# Substitutions in a nanobody against an IrrE N-terminal-like domain

The target was a bacterial IrrE N-terminal-like domain-containing protein: MIAANYTYAREMARKILKKHKINEVPTNLQVICESLGLEYVELDDPDELDGMILELDGTRVAMLNKAKPFVRARFTLAHELGHIFLNHDKREFYDAEVAREYGEDMPENAKPPKEQEADAFASELLIPVEQLKKYQSDLKNPDKLAGIFQVSKPAMTIAIANFFGSARNFR

The starting nanobody, numbered sequentially along its chain like the target, was: QVQLVESGGGLVQPGGSLRLSCAASRSLSSFLIVGWYRQAPGKERESVASHVSDDYIKYADSVKGRFTISRDNAKNTVYLQMNSLKPEDTAVYYCTTYKAKENEESWGQGTQVTVSS

In silico complex, binder last:
């Protein structure tokens, strides 16, 4: 398996945001889903998955579960969109990953490379670097930014760390 | 495991109508998808109608405008109203349920619909 290409995944997310003129946070996942020809449905079912994309009668349907922690459901749906935009073959990742696709508790380096790419895509889609630049005065307050971007605090903390690393060019 | 029992099939002339019923042994609200598939002789099963939420329903192109899926929560029963029937609608019709979290798919035993002069 080839190692994860984080740069490609992040640049694809940026391209999608630019293509659809998404310049506000939190990122509008419904607009992105509809641009792919997916129908968008919200669930309210505590006994179902956080988010998913299923095919019904020849139509792909993106589903966000409002009964789940909202920020987790958004990340899960963005992750599934990553598989689509990065042209991942579902068979290469599907067999290993149903339970782990909710996996805030799984170490990132234990995931298959394509799952790591989908995570990087989702993070950039939901926390765009161009939007972080606009919130520079708040970078020391990850709780506030997590609320603004509608992401988890750990995800925001990682994105802020990556932002500083990129700005210094130490990577 | 859910038990699904279809009824209402039979022989009908072209242009006629039938209403299929599916009685479930558990609440239909416990499933992500409740729907109908059909299989004609010598053909693969195909989806006919899927009911995902109160307001989201998807039909196969071949039945749009002629078939309507609905449910009666008091009777724990899902229906397929089949109007303007054509010979190509001849098939065994199956009630199905799906729950994504458990990857659980269940099928009834089927009811025959035959559209013939």
């Amino acid at each position: 398996m080839i190692a994860a290409n984080y740069t490609y995944a992040r640049e694809m997310a940026r391209k999608i945001l630019k293509k659809h003129k998404i310049n506000e946070v939190p990122t509008n996942l419904q607009v992105i889903c509809e641009s792919l020809g997916l129908e968008y449905v919200e669930l309210d079912d505590p006994d179902e998955l956080d988010g998913m994309i299923l095919e019904l009668d020849g139509t792909r349907v993106a589903m966000l579960n409002k009964a789940k922690p909202f920020v987790r459901a958004r990340f899960t749906l963005a992750h599934e969109l990553g598989h689509i935009f990065l042209n991942h073959d579902k068979r290469e990742f599907y067999d290993a990953e149903v339970a782990r696709e909710y996996g805030e508790d799984m170490p990132e380096n234990a995931k298959p490379p394509k799952e790591q790419e989908a995570d990087a895509f989702a993070s950039e889609l939901l926390i765009p670097v161009e939007q972080l630049k606009k919130y520079q005065s708040d970078l020391k307050n990850p709780d506030k930014l997590a609320g603004i971007f509608q992401v988890s605090k750990p995800a925001m903390t990682i994105a802020i760390a990556n932002f500083f690393g990129s700005a210094r060019n130490f990577r | 495991q859910v038990q699904l029992v279809e009824s209402g099939g039979g022989l009908v002339q072209p242009g006629g109508s039938l209403r299929l019923s599916c009685a479930a042994s558990r609440s239909l609200s416990s499933f992500l998808i409740v729907g109908w598939y059909r299989q004609a002789p010598g053909k693969e099963r195909e989806s006919v109608a899927s009911h995902v939420s109160d307001d989201y329903i998807k039909y196969a192109d071949s039945v749009k405008g002629r078939f309507t899926i609905s449910r009666d929560n008091a009777k724990n029963t899902v229906y397929l109203q089949m109007n303007s029937l054509k010979p190509e609608d001849t098939a065994v019709y199956y009630c199905t349920t799906y729950k994504a979290k458990e990857n659980e798919e269940s099928w009834g035993q089927g009811t025959q619909v035959t559209v013939s002069s």

All structures and binding outcomes here came from prediction, and none was measured.

## CDR2 and CDR3 at the target's strands and loops

Y56H changed a CDR2 tyrosine that hydrogen-bonded to target E39 and lay against target E39, V41 and V61. With Y56H, the binder was predicted to rank below the reference, at this point the starting design. The pose shifted, and the histidine touched target V41 and hydrogen-bonded to the backbone of target Y40. Its smaller, more polar ring probably covered the valines less well.

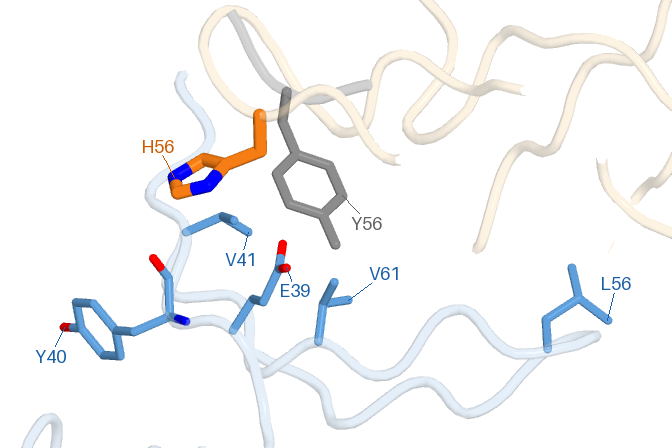
Y56H is shown near target E39, Y40, V41, L56 and V61, with the old side chain gray, the new one orange and target residues blue. Throughout, dashed lines are the polar contacts of just the one model drawn; the text follows the consensus of the predictions, so the two can differ.

Y98R replaced a CDR3 tyrosine that only grazed target L54. The prediction was that Y98R made the nanobody bind worse. The arginine hydrogen-bonded to the backbone of target E55, but the pose moved and binder L32 left target L43 and M63. The new bond apparently did not repay that lost packing.

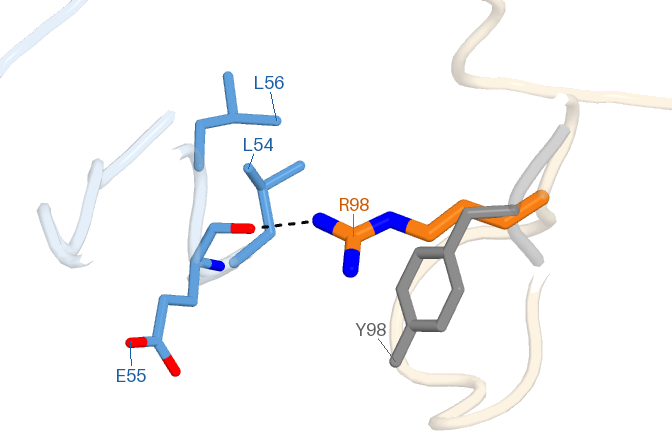
Y98R is shown near target L54, E55 and L56, with the old binder laid onto the new pose.

V52N altered a CDR2 valine that rested on target M63. For this variant, binding was expected to be far weaker than the reference's. No reliable pose emerged, perhaps because a polar amide suited the greasy methionine poorly.

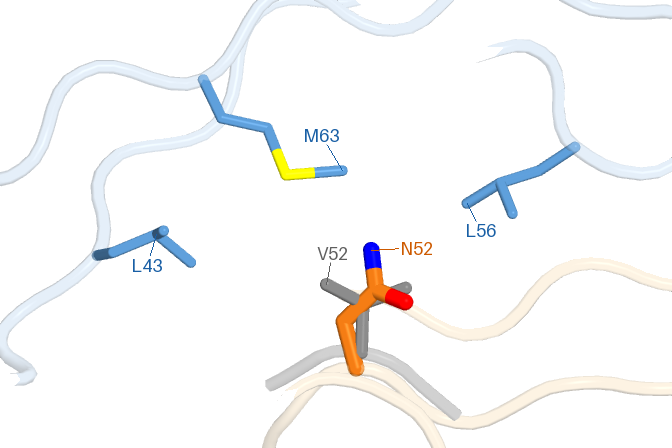
V52N is shown near target L43, L56 and M63, with the variant laid onto the earlier design's pose.

K99Q neutralized a CDR3 lysine that touched target D47, hydrogen-bonded to its backbone and formed a salt bridge with target E48. Carrying K99Q, the nanobody was modelled as a much weaker binder, and it could not be placed with confidence. Positive charge may have helped it approach this acidic loop.

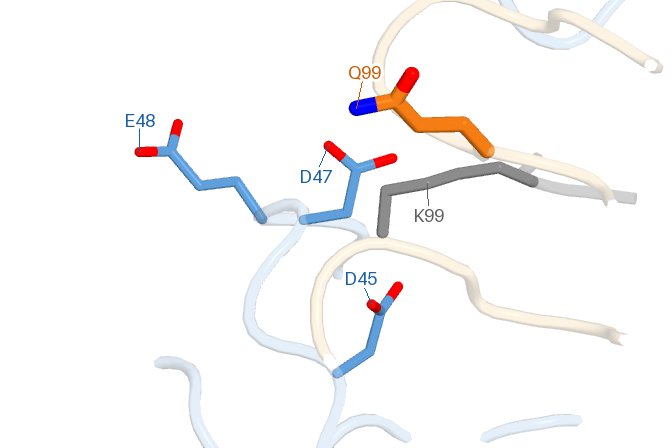
K99Q is shown near target D45, D47 and E48.

## CDR1 and the hydrophobic patch

I33A trimmed a CDR1 isoleucine that made only glancing contact with target L54 and L56. The variant was predicted to lose much of its affinity and had no dependable pose. Such light contacts did not explain the drop, though the side chain's bulk may have supported the binder's own loops.

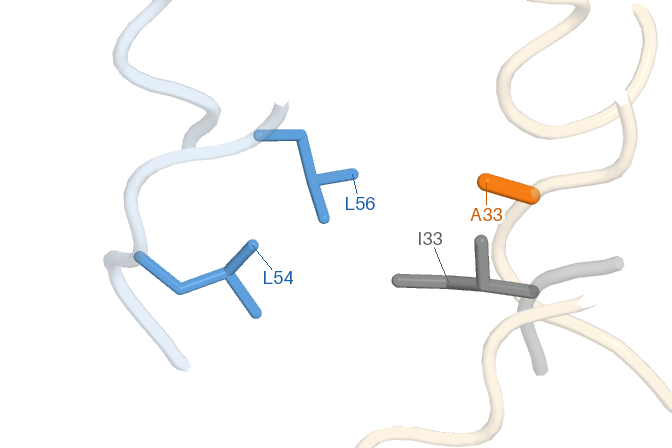
I33A is shown near target L54 and L56.

L32F enlarged a CDR1 leucine nestled among target L43, E48, M52 and M63. After L32F, the nanobody was predicted to bind more loosely. The ring left target E48 and reached target L54 and V61, while binder V52 lost target M63 and binder K99 lost its salt bridge. The extra bulk seemed to displace neighboring contacts.

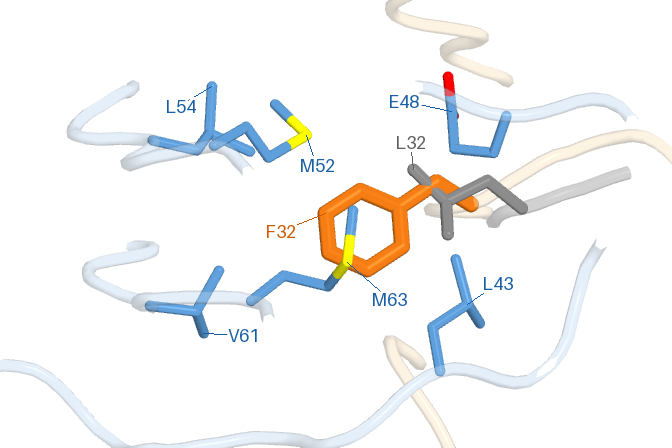
L32F is shown near target L43, E48, M52, L54, V61 and M63.

L32T put a threonine in place of the same leucine. With L32T, the binder was predicted to rank far below the reference, and no trustworthy pose was found. Threonine was probably too short and polar for a site where leucine fitted better than either alternative.

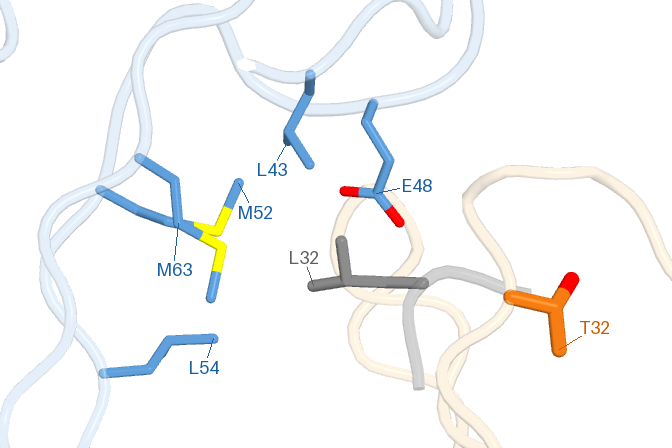
L32T is shown near target L43, E48, M52, L54 and M63, with the variant laid onto the earlier design's pose.

## The flanks of CDR2

S53K lengthened a CDR2 serine that just brushed target V41. S53K was predicted to make the nanobody bind better, and this variant became the reference. The lysine lay against target D45 and formed a salt bridge with it, the likely source of the gain. Meanwhile, binder E102 came near the like-charged target E48, and binder K99 lost its hydrogen bond and salt bridge, so those bonds were apparently not essential.

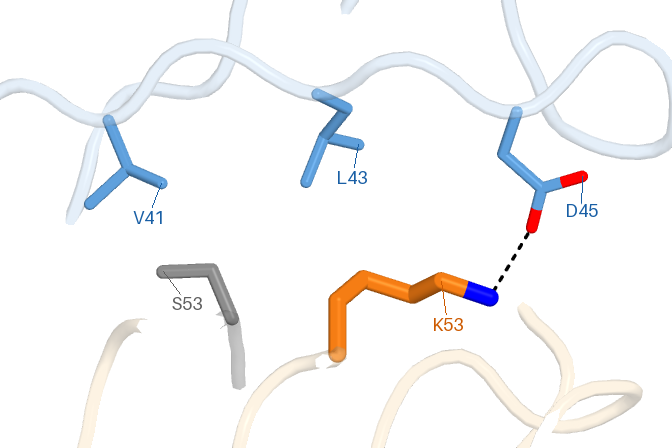
S53K is shown near target V41, L43 and D45.

Y59S, made on the S53K reference, removed a CDR2 ring that scarcely met target D57. Binding was expected to be on par with the reference's. Serine made equally faint contact, suggesting that the ring contributed little, and the substitution was not kept.

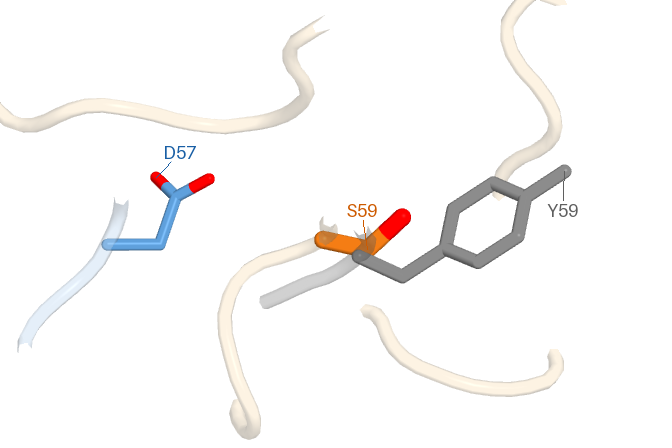
Y59S is shown near target D57.

## CDR3 beside target E48 and M52

A100G stripped the methyl group from a CDR3 alanine that touched target M52 and hydrogen-bonded through its backbone to target E48. Carrying A100G, the nanobody was computed to be a far weaker binder. The backbone bond survived, but the methionine contact vanished, as did the polar links from binder Y56 and K58 to target E39. Lost packing and a floppier loop may both have contributed.

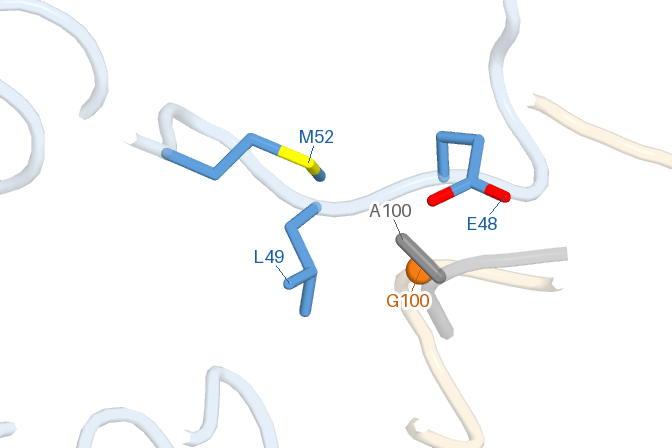
A100G is shown near target E48, L49 and M52.

A100I gave that alanine's place to a larger, branched side chain. This variant was predicted to suffer a large loss of affinity. Isoleucine kept the backbone bond and pressed against target E48, M52 and L54, so missing contacts did not explain the result. The site may have comfortably held only a small side chain.

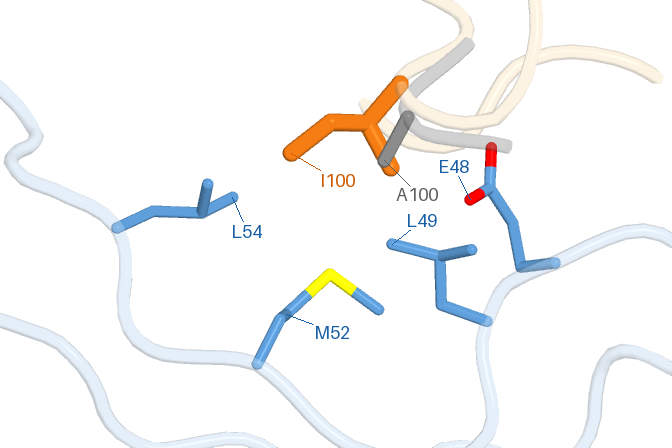
A100I is shown near target E48, L49, M52 and L54.

## The exposed face of the target's strands

Y56D swapped the binder's tyrosine on target E39, V41 and V61 for a short acid. After Y56D, the nanobody was expected to bind far more loosely, and it had no convincing pose. Aspartate probably left the valines uncovered while repelling target E39.

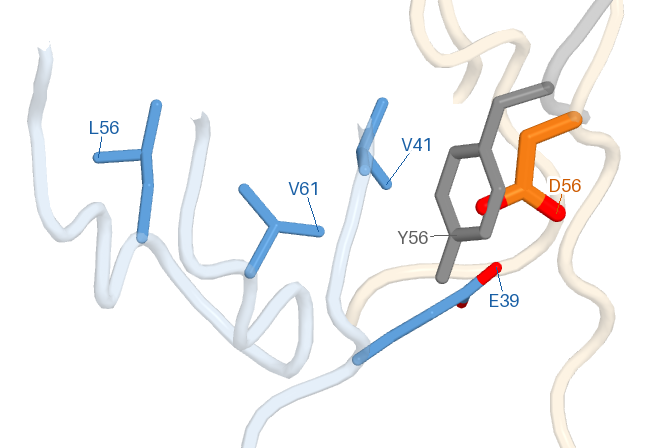
Y56D is shown near target E39, V41, L56 and V61.

Y56M replaced the same tyrosine with a flexible hydrophobic chain. With Y56M, the binder was predicted to rank far below the reference. Methionine touched the same target residues but lacked the hydrogen bond, and binder V52 slipped off target M63. Together with the histidine and aspartate variants, this suggested that a broad aromatic ring mattered more than hydrophobicity alone.

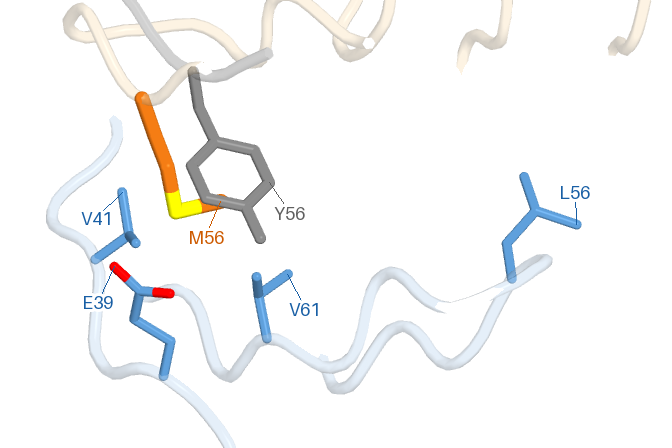
Y56M is shown near target E39, V41, L56 and V61.

I33L reshaped the CDR1 isoleucine lying loosely beside target L54 and L56. The computed binding was essentially unchanged, and the reference stayed. Leucine settled against target L56. Given the alanine result, hydrophobic bulk seemed to count for more here than exact branching.

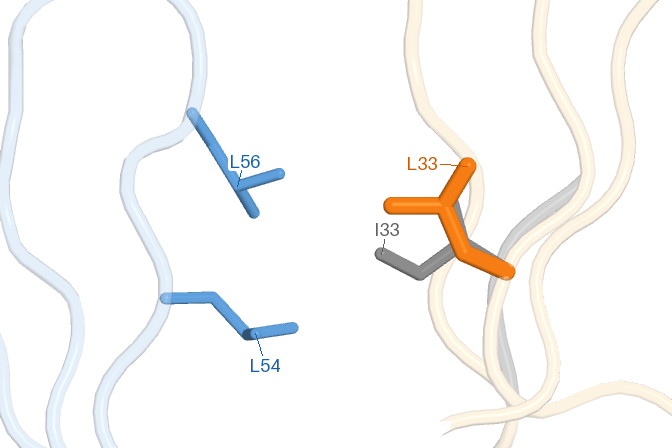
I33L is shown near target L54 and L56.

Y59N put an amide in place of the CDR2 tyrosine on the fringe of target D57. Binding was expected to match the reference's, and the substitution was not adopted. Asparagine, like serine, hardly reached the target, consistent with a tolerant position at the rim.

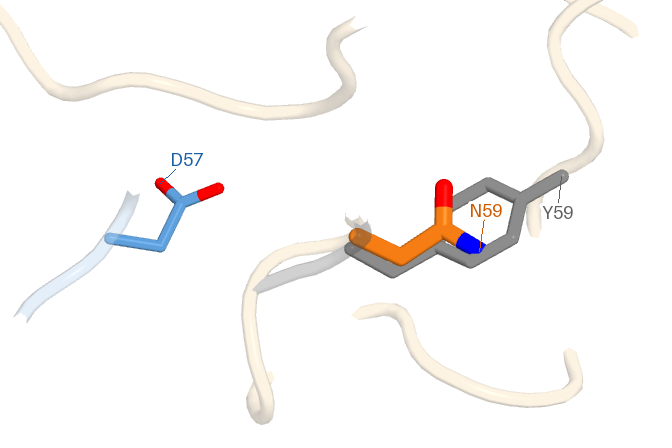
Y59N is shown near target D57.

D55V replaced a CDR2 aspartate that had no lasting contact with the target. Carrying D55V, the nanobody was modelled as a stronger binder, and it became the reference. The valine packed against target V41 and binder Y56 reached target L56, although binder Y56 and K58 lost their polar links to target E39. Added hydrophobic contact, and perhaps one fewer negative charge near an acidic surface, seemed to outweigh those losses.

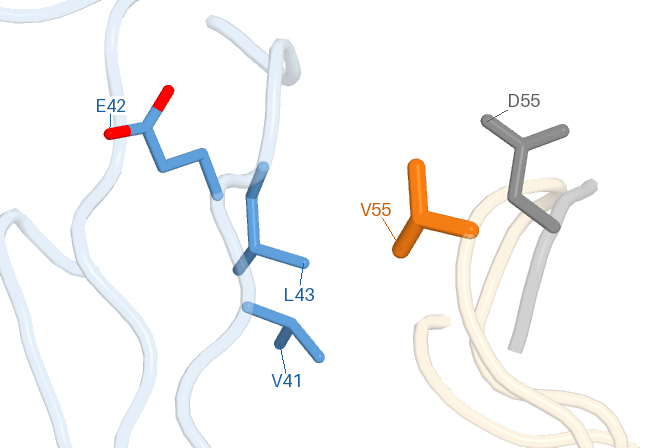
D55V is shown near target V41, E42 and L43.

## What the target wants from a binder

The best design, S53K+D55V, was predicted to bind far better than the start, with moderate confidence in its interface: QVQLVESGGGLVQPGGSLRLSCAASRSLSSFLIVGWYRQAPGKERESVASHVKDVYIKYADSVKGRFTISRDNAKNTVYLQMNSLKPEDTAVYYCTTYKAKENEESWGQGTQVTVSS

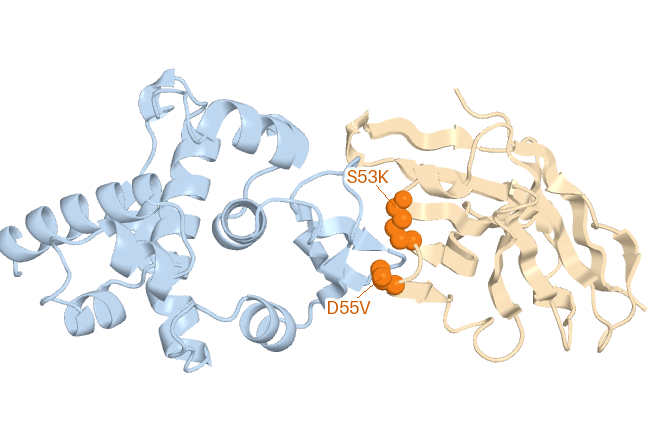
The final complex is shown with the target pale blue, the binder pale orange and the side chains that differ from the start as orange spheres.

The predictions favored close-fitting hydrophobic cover of the target's strands. On the binder, that meant L32 against target L43, M52 and M63, V52 on target M63, V55 on target V41, and the ring of Y56 across target V41, L56 and V61. They also favored tyrosine over arginine at binder position 98, beside target L54, and isoleucine or leucine at position 33, while position 59 tolerated smaller polar residues.

At the target's acidic loop, the predictions favored lysine at binder position 53, paired with target D45, and lysine over glutamine at position 99. Binder A100 and K101 held target E48 through backbone hydrogen bonds, and alanine suited position 100 better than glycine or isoleucine.

The changes to avoid, by these predictions, were polar or acidic replacements at the hydrophobic contacts, loss of the tyrosine at binder position 56, and side chains too large or too small at positions 32 and 100. Touching more of the target did not by itself improve predicted binding.